The target is a DUF3575 domain-containing protein from Weeksellaceae.

Target sequence: MKKPTLMICLLLYCTAFSQQNNQLEKSIFNIQAGFVGAWINNELRLANKLALRTEVGIEPAWSVGNGSIWHPNIRIEPRFYYNLNKRAEKGLKTSNNSGNFFGIAFNYRPETVLFSNNENLKGIESFSIVPKWAIRRSFSKNFNYEAGAGLGFRHETDYGNYAESDLHLRIGYTF

Starting antibody Fv, with VH and VL each numbered sequentially: VH: QVQLVQSGAEVKKPGASVKVSCETSGYTFTPLQSSWVRQAPGHGLEWMGWINYEFGETNYAQKLQGRVTMTTDTSTSTAYMELRSLRSDDTAVYYCARSVDHLQGLEYWGQGTLVTVSS VL: DIQMTQSPSSVSASVGDRVTITCRASQGISSYLAWFQHKPGKAPKLLIYAADTLQSGVPSRFSGSGSGTDFTLTISSLQPEDFATYYCQQQRSSPRTFGQGTRLEIK

Here is the predicted structure of the unmutated complex.
Amino acid sequence: MKKPTLMICLLLYCTAFSQQNNQLEKSIFNIQAGFVGAWINNELRLANKLALRTEVGIEPAWSVGNGSIWHPNIRIEPRFYYNLNKRAEKGLKTSNNSGNFFGIAFNYRPETVLFSNNENLKGIESFSIVPKWAIRRSFSKNFNYEAGAGLGFRHETDYGNYAESDLHLRIGYTF
Amino acid sequence: QVQLVQSGAEVKKPGASVKVSCETSGYTFTPLQSSWVRQAPGHGLEWMGWINYEFGETNYAQKLQGRVTMTTDTSTSTAYMELRSLRSDDTAVYYCARSVDHLQGLEYWGQGTLVTVSS
Amino acid sequence: DIQMTQSPSSVSASVGDRVTITCRASQGISSYLAWFQHKPGKAPKLLIYAADTLQSGVPSRFSGSGSGTDFTLTISSLQPEDFATYYCQQQRSSPRTFGQGTRLEIK
């Protein structure tokens, strides 16, 4: 076996192994605070570019002239990270799922009220499906931010269907 | 200040239809519901149904299903209620009512529209 | 459907009296109950929502209480303008049914 052939094979193996570094993390846990709400979540790799985000959090809702409430939200969101290879080619970070993604958020909000400045305000049980586009970036060893927007549909039990917008702005800590 | 103004009283024959309008003024539109309530002479308040402005979804009282249609015109902030195949027991004052959110009851009411069904 | 039963059907009372009207739901509605006052020739008026919360502009002599299935409207000292018919309405689910009404009359 010629020495140049072995060196070429080792170099090809090393470059192939370097391409594996742009894969989604197998599992990551975050605590995130957003412009609206706070969340505890896990993001599990399902495929090379597909992750499943599961979250439990709290969100505010306002009633003009009546006050505000904070209520729980349970979210399941498949995320398709489409630019990991391109980011790796540019020498940009891809670890901690640092990339751009399309997602579909499935939200469940029970009628439970956690906090209120008017104790007679009630929560409304709802389900929503919200397609979104967002970015996720890391800016230190354990810190991340996410920014994006979505538009979808919300079904409120006994109140009907509504549009739902999502302004996704979060800063978080990854464990 | 929110005000609900309904169309005027109507006299109809059995078998006809009636369409009552309810125009909202002094209100920045929010995707909420309009509800319709009626009161026959000598009877209590009866919930008829609601319509959601955002997608035009409706929910009707079972006894009125098939005879009632609720619609909206968002360009004029007006809700409509049409009751078909009128009977004498449909004689009532018809009210539109609005909730600005789901956290309060029906806090805004129209003045009422008397519909009389007589041969 | 959730049925709402009011009691009594009518009450005769004098100015200054304390009046209590009850409303019972056929199944639990938590605190999702409103009380309305209705006078002939006028639109119904919201008095109380969320079982016990007084609507803005409603006199403090009106109060509500209850949770689950049993609810109470109380007028602590009747005034001449309080003679009317009173309705409860459940707001838990559609159809948002009314009670049959309680007529409050001057003795």

All structures and binding changes here come from computational prediction, and none is measured in the lab.

## Variant 1: VH F55S

The VH F55S variant shows poorer predicted binding. In the parent, VH Phe55 in CDR-H2 rests against target Phe153, Asn161, Tyr162 and Ala163. Serine is small and polar, so it probably cannot cover this largely hydrophobic patch. The variant has no reliable pose in which to check that, and the starting design remains the parent.

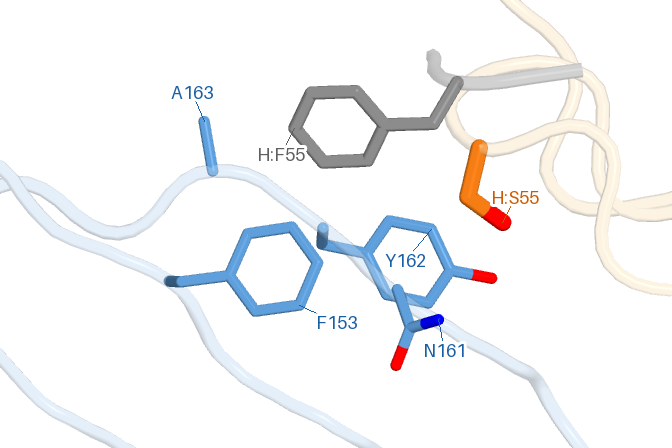
VH F55S beside target Phe153, Asn161, Tyr162 and Ala163, with the old side chain gray, the new one orange and target residues blue. Each close-up shows one of several predicted models, with close polar atoms joined by dashes; the text counts only contacts that most of the models share.

## Variant 2: VL R96N

When VL R96N is introduced into the parent, predicted binding to the target declines. VL Arg96, in CDR-L3, hydrogen-bonds to the backbone of target Asp158 and lies against Tyr159. Asparagine is shorter and neutral, a plausible handicap beside an acidic residue, although the model cannot place this variant with confidence. The arginine stays.

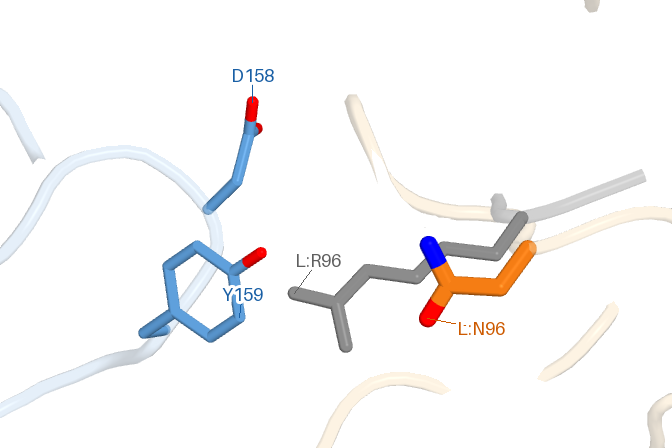
VL R96N with target Asp158 and Tyr159.

## Variant 3: VH P31M

In this model, VH P31M appears to leave the antibody no better or worse at binding the target. VH Pro31 in CDR-H1 only grazes target Tyr162, and methionine finds no consistent partner.

Nearby, VH Asn52 gains hydrogen bonds to target Tyr162 and the Tyr159 backbone, while VH Gln104 loses its hold on target Asn66. Such shifts may roughly cancel, and the mutation is not kept.

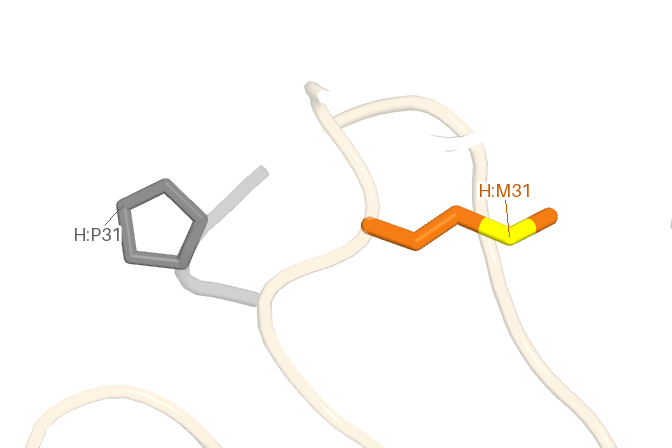
VH P31M, with the old binder laid onto the new pose and no target residue close enough to draw.

## Variant 4: VL Y49M

The VL Y49M variant shows better predicted binding. The framework residue VL Tyr49 hardly reaches target Asn66, whereas methionine settles against target Lys122. A flexible, nonpolar side chain may suit the hydrocarbon stretch of that lysine.

CDR-H3 also adjusts. VH His102 gives up packing with target Ile124 and Tyr159, but gains a hydrogen bond to Arg154 and packing with Glu156, so some of the benefit could be indirect. This variant becomes the parent.

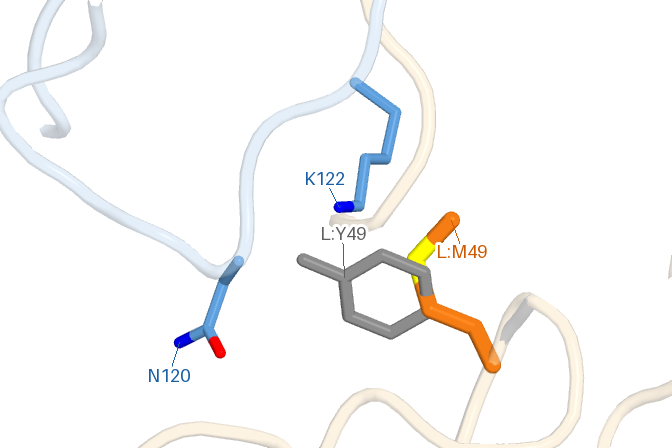
VL Y49M near target Asn120 and Lys122, with the old binder laid onto the new pose.

## Variant 5: VH F55H

When VH F55H is introduced into the parent, predicted binding declines sharply. Histidine keeps a ring where VH Phe55 meets target Phe153, Asn161, Tyr162 and Ala163, but it is smaller and much more polar. No trustworthy pose emerges, so I can only infer that a ring is not enough for this patch. The parent is unchanged.

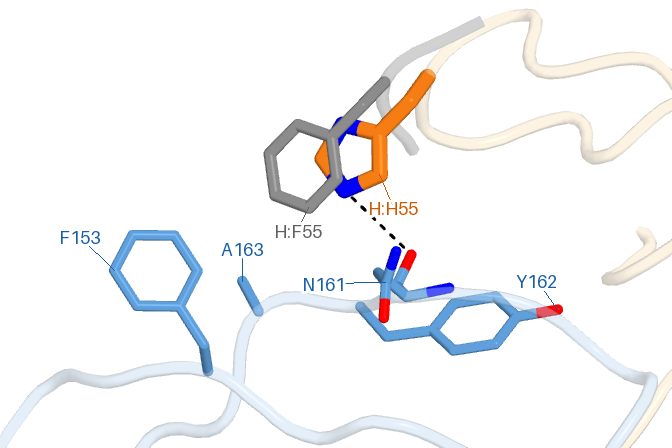
VH F55H with target Phe153, Asn161, Tyr162 and Ala163.

## Variant 6: VH F55A

In this model, VH F55A appears to leave the antibody far worse at binding the target. Alanine is nonpolar, but its methyl group is unlikely to span the surface that VH Phe55 covers around target Phe153 and Tyr162. The new pose is uncertain. Together with serine and histidine, the result suggests that both bulk and hydrophobicity matter here, and the mutation is dropped.

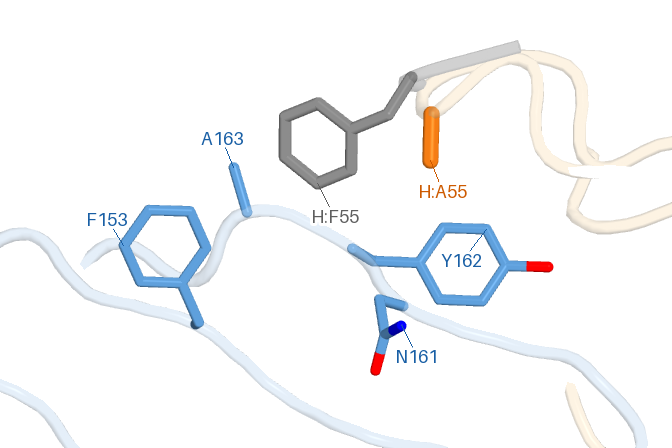
VH F55A laid onto the earlier design's pose, with target Phe153, Asn161, Tyr162 and Ala163.

## Variant 7: VH L32F

The VH L32F variant shows poorer predicted binding. Both leucine and phenylalanine at this CDR-H1 position lean on target Tyr162, but the surroundings change. VH His102 loses its packing with that tyrosine and its hydrogen bond to target Arg154, and VH Leu103 leaves target Ala61.

The larger ring may crowd CDR-H3, at a cost that new contacts with target Ile124, Val64 and Asn120 do not repay. VH Leu32 stays.

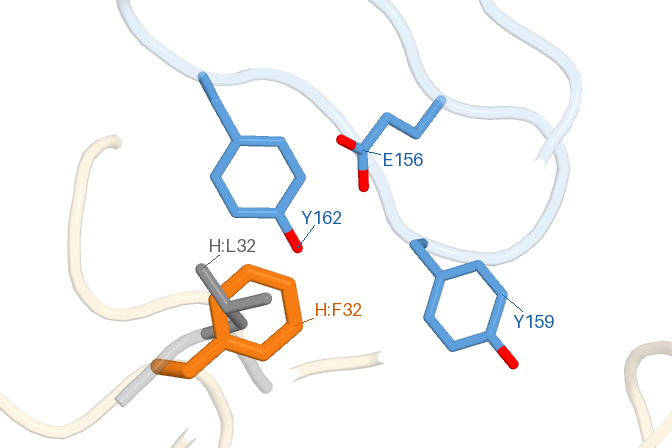
VH L32F with target Glu156, Tyr159 and Tyr162.

## Variant 8: VH Y108Q

When VH Y108Q is introduced into the parent, predicted binding improves. The position's own contacts do not explain why: VH Tyr108 in CDR-H3 merely brushes target Asn66, and glutamine makes no lasting contact.

The gains lie elsewhere. VH His102 regains target Ile124, the VL Leu54 backbone hydrogen-bonds to target Asn120, and VL Arg92 forms a salt bridge with target Glu125. The Fv may be seating itself a little differently. The mutation is carried forward.

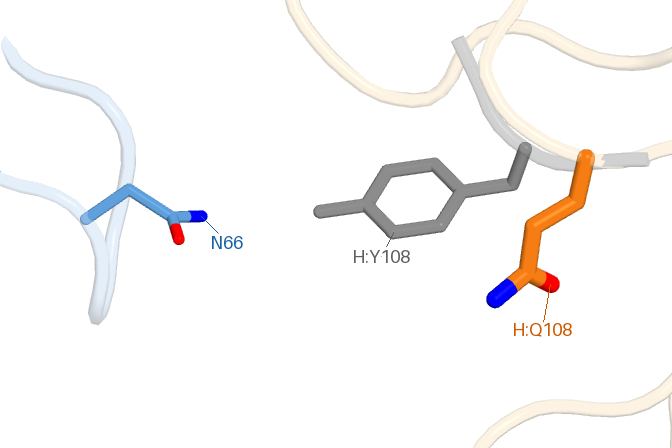
VH Y108Q with target Asn66.

## Variant 9: VL Q91R

In this model, VL Q91R appears to leave the antibody better at binding the target. VL Gln91 in CDR-L3 only just reaches target Asp158. Arginine forms a salt bridge with that aspartate and a hydrogen bond to target Tyr159, so its extra length and positive charge are the likely advantage.

Meanwhile, VH Gln104 takes over from VH Leu103 in pairing backbone to backbone with target Lys122, and also bonds to the Gly123 backbone. This variant is the new parent.

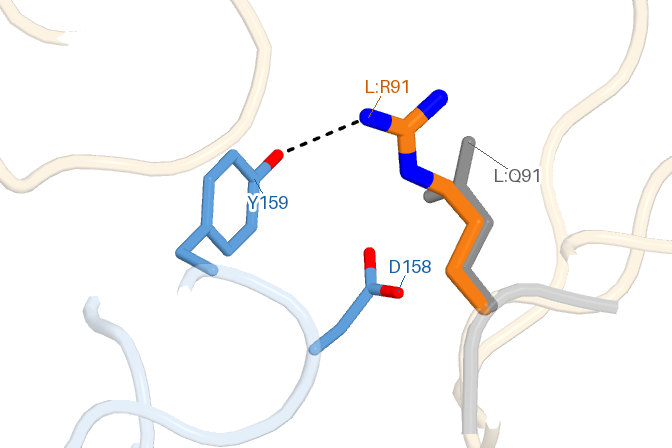
VL Q91R with target Asp158 and Tyr159.

## Variant 10: VH L32P, VH F55Y and VL R92Y

The variant combining VH L32P, VH F55Y and VL R92Y shows much poorer predicted binding. In the parent, VH Leu32 and VH Phe55 both touch target Tyr162, while VL Arg92 skims target Thr157.

Proline could distort CDR-H1, tyrosine at VH position 55 brings a hydroxyl to a hydrophobic patch, and the VL mutation removes a positive charge near acidic target residues. With no dependable pose and none of these mutations tested alone, the blame cannot be assigned. None is kept.

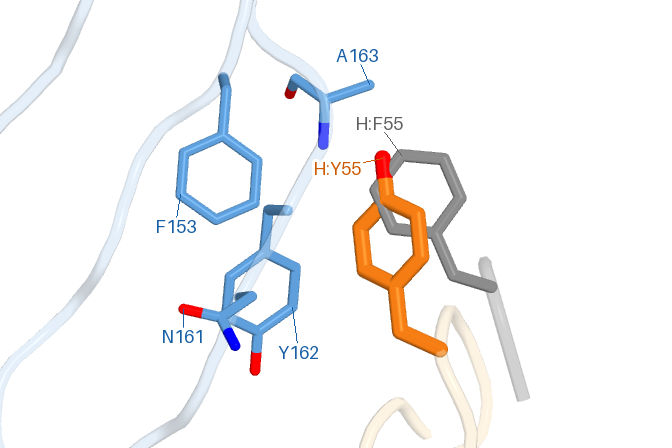
VH F55Y with target Phe153, Asn161, Tyr162 and Ala163.

## Variant 11: VL R96Q

When VL R96Q is introduced into the parent, predicted binding falls steeply. By now VL Arg96 lies against target Asp158 and forms a salt bridge with it. Glutamine can hydrogen-bond but cannot supply the charge. The variant's pose is unresolved, but the result agrees with VL R96N in suggesting a need for a long, positive side chain. The parent keeps arginine.

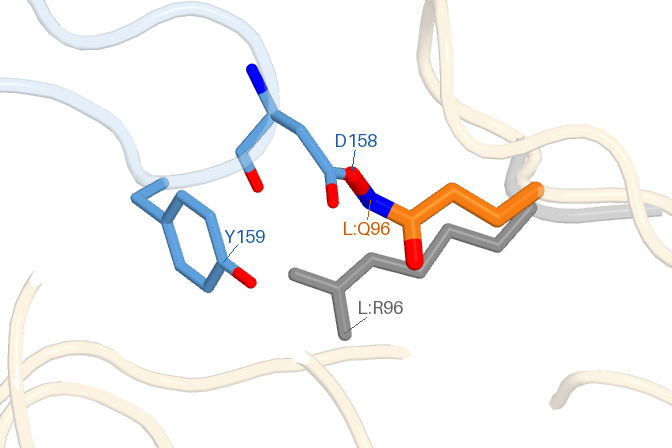
VL R96Q with target Asp158 and Tyr159.

## Variant 12: VL Y32K

In this model, VL Y32K appears to leave the antibody worse at binding the target. VL Tyr32 in CDR-L1 hydrogen-bonds to target Glu111 and fits against both Glu111 and Thr157. Lysine replaces all of this with a salt bridge to Glu111, and VH Gln104 adds a hydrogen bond to the same glutamate.

The charge pair apparently does not make up for the ring's packing, perhaps because a flexible lysine is costly to immobilize and desolvate. The tyrosine stays.

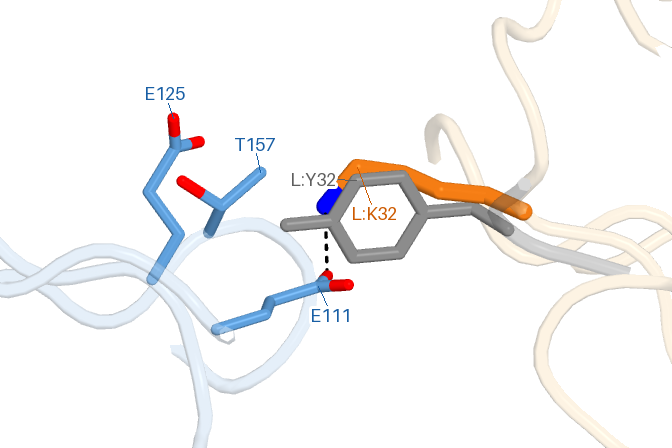
VL Y32K with target Glu111, Glu125 and Thr157.

## Variant 13: VH F55L

The VH F55L variant shows essentially unchanged predicted binding. Leucine keeps the contacts with target Phe153 and Tyr162 while giving up Asn161 and Ala163. Elsewhere, VH Leu106 loses target Leu121.

This suggests that hydrophobic contact with the target's aromatic rings is the useful part, and that the binder needs no ring of its own to provide it. With no clear gain, the parent retains VH Phe55.

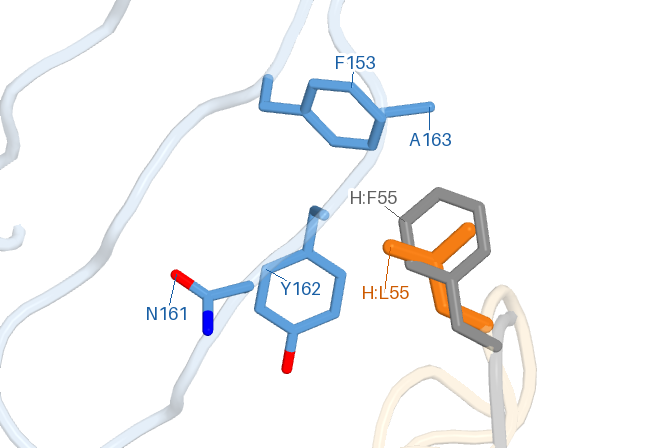
VH F55L with target Phe153, Asn161, Tyr162 and Ala163.

## Variant 14: VH F55N

When VH F55N is introduced into the parent, predicted binding drops heavily. Asparagine hydrogen-bonds to the backbone of target Asn161 but loses all of the phenylalanine's packing. VL Arg91 also loses its bond to target Tyr159.

Asparagine is roughly leucine's shape, so the contrast between them points to polarity as the problem. The mutation is discarded.

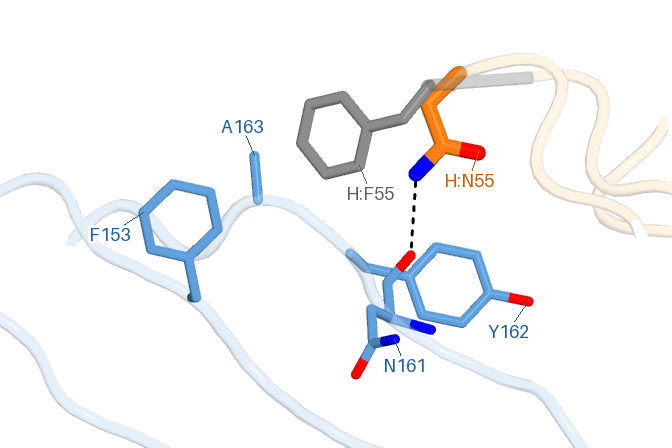
VH F55N with target Phe153, Asn161, Tyr162 and Ala163.

## Variant 15: VH L106I

In this model, VH L106I appears to leave the antibody binding about as well as before. Either isomer at this CDR-H3 position sits against target Asn66 and Leu121, so the placement of the branch seems to matter little. VL Thr53 loses contact with target Lys122 without an evident penalty. The parent stays as it is.

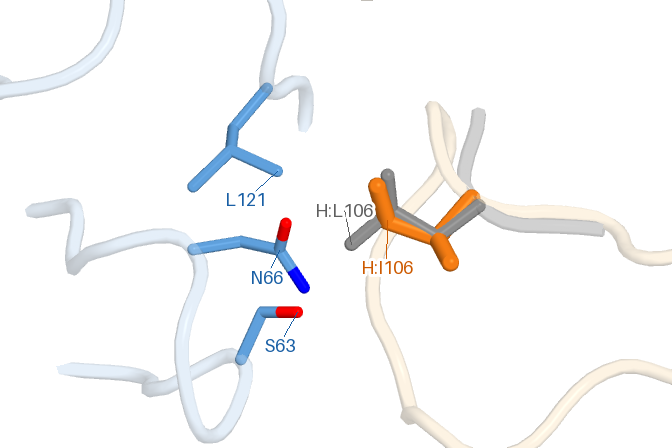
VH L106I with target Ser63, Asn66 and Leu121.

## Variant 16: VL Y32I, VL R92K and VL R96Y

The variant carrying VL Y32I, VL R92K and VL R96Y shows far poorer predicted binding. VL Ile32 loses the tyrosine's contacts with target Glu111 and Thr157. VL Lys92 is marginal, like the arginine it replaces. VL Tyr96 still touches target Asp158 and bonds to its backbone, but the salt bridge is gone, as is the bond from VH Trp50 to that backbone.

Earlier results make VL positions 32 and 96 reasonable suspects, although this variant isolates neither. The whole set is dropped.

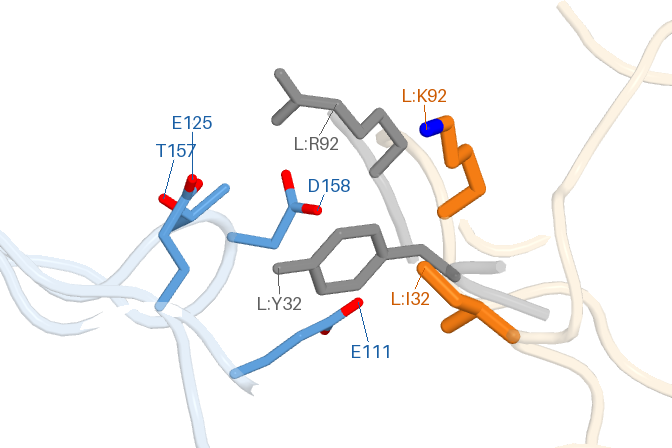
VL Y32I and VL R92K with target Glu111, Glu125, Thr157 and Asp158.

## Variant 17: VH F55L, VH Q104Y and VL S93R

When VH F55L, VH Q104Y and VL S93R are introduced together, predicted binding improves. In CDR-H3, VH Tyr104 keeps glutamine's backbone bond with target Lys122 and its contact with Ile124. It gives up packing with Lys122 and the bond to Gly123, but now lies against target Asp158 and Tyr159 and hydrogen-bonds to Asp158. VH Leu55 touches only target Tyr162, and VL position 93 in CDR-L3 has no stable contact before or after.

VH Leu32 and VH Ser99 also pick up target Tyr159, while VL Arg91 loses its bond to it. VH Q104Y is a tempting explanation, since VH F55L alone is neutral, but its effect cannot be separated from those of its companions. All three are kept.

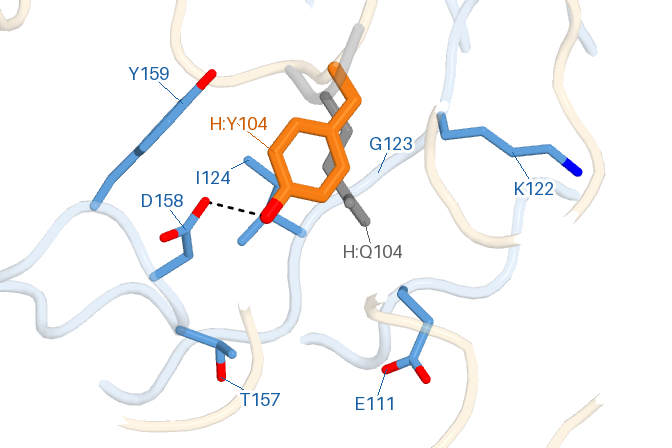
VH Q104Y with target Lys122, Gly123, Ile124, Asp158 and Tyr159 among the residues drawn.

## What the predictions favor

The best design overall is variant 17, with far better predicted binding than the start and a confidently modelled interface. It carries VH F55L, Q104Y and Y108Q, together with VL Y49M, Q91R and S93R.

Final sequence: VH: QVQLVQSGAEVKKPGASVKVSCETSGYTFTPLQSSWVRQAPGHGLEWMGWINYELGETNYAQKLQGRVTMTTDTSTSTAYMELRSLRSDDTAVYYCARSVDHLYGLEQWGQGTLVTVSS VL: DIQMTQSPSSVSASVGDRVTITCRASQGISSYLAWFQHKPGKAPKLLIMAADTLQSGVPSRFSGSGSGTDFTLTISSLQPEDFATYYCQQRRRSPRTFGQGTRLEIK

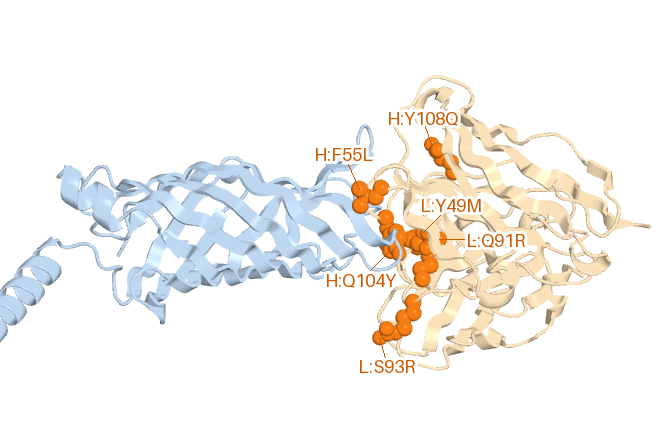
The whole final complex, with the target pale blue, the binder pale orange and side chains that differ from the start as orange spheres.

The predictions favor a binder that surrounds target Asp158, Tyr159 and Tyr162. The aspartate is best served by long, positive side chains, with VL Arg91 and Arg96 both forming salt bridges to it. VH Leu32, Trp50, Asn52, His102 and Tyr104 gather around the target tyrosines. Beside them, VH position 55 needs a sizeable hydrophobic residue, either phenylalanine or leucine.

At VL position 32, the model prefers tyrosine, which offers target Glu111 both packing and a hydrogen bond. At the margins it favors VL Met49 and VH Gln108 over the original tyrosines, possibly for indirect reasons, since neither is a steady contact in the final complex.

The changes to avoid, by these predictions, are small or polar residues at VH position 55, neutral replacements for VL Arg96, phenylalanine at VH position 32, and trading the ring of VL Tyr32 for a lysine salt bridge.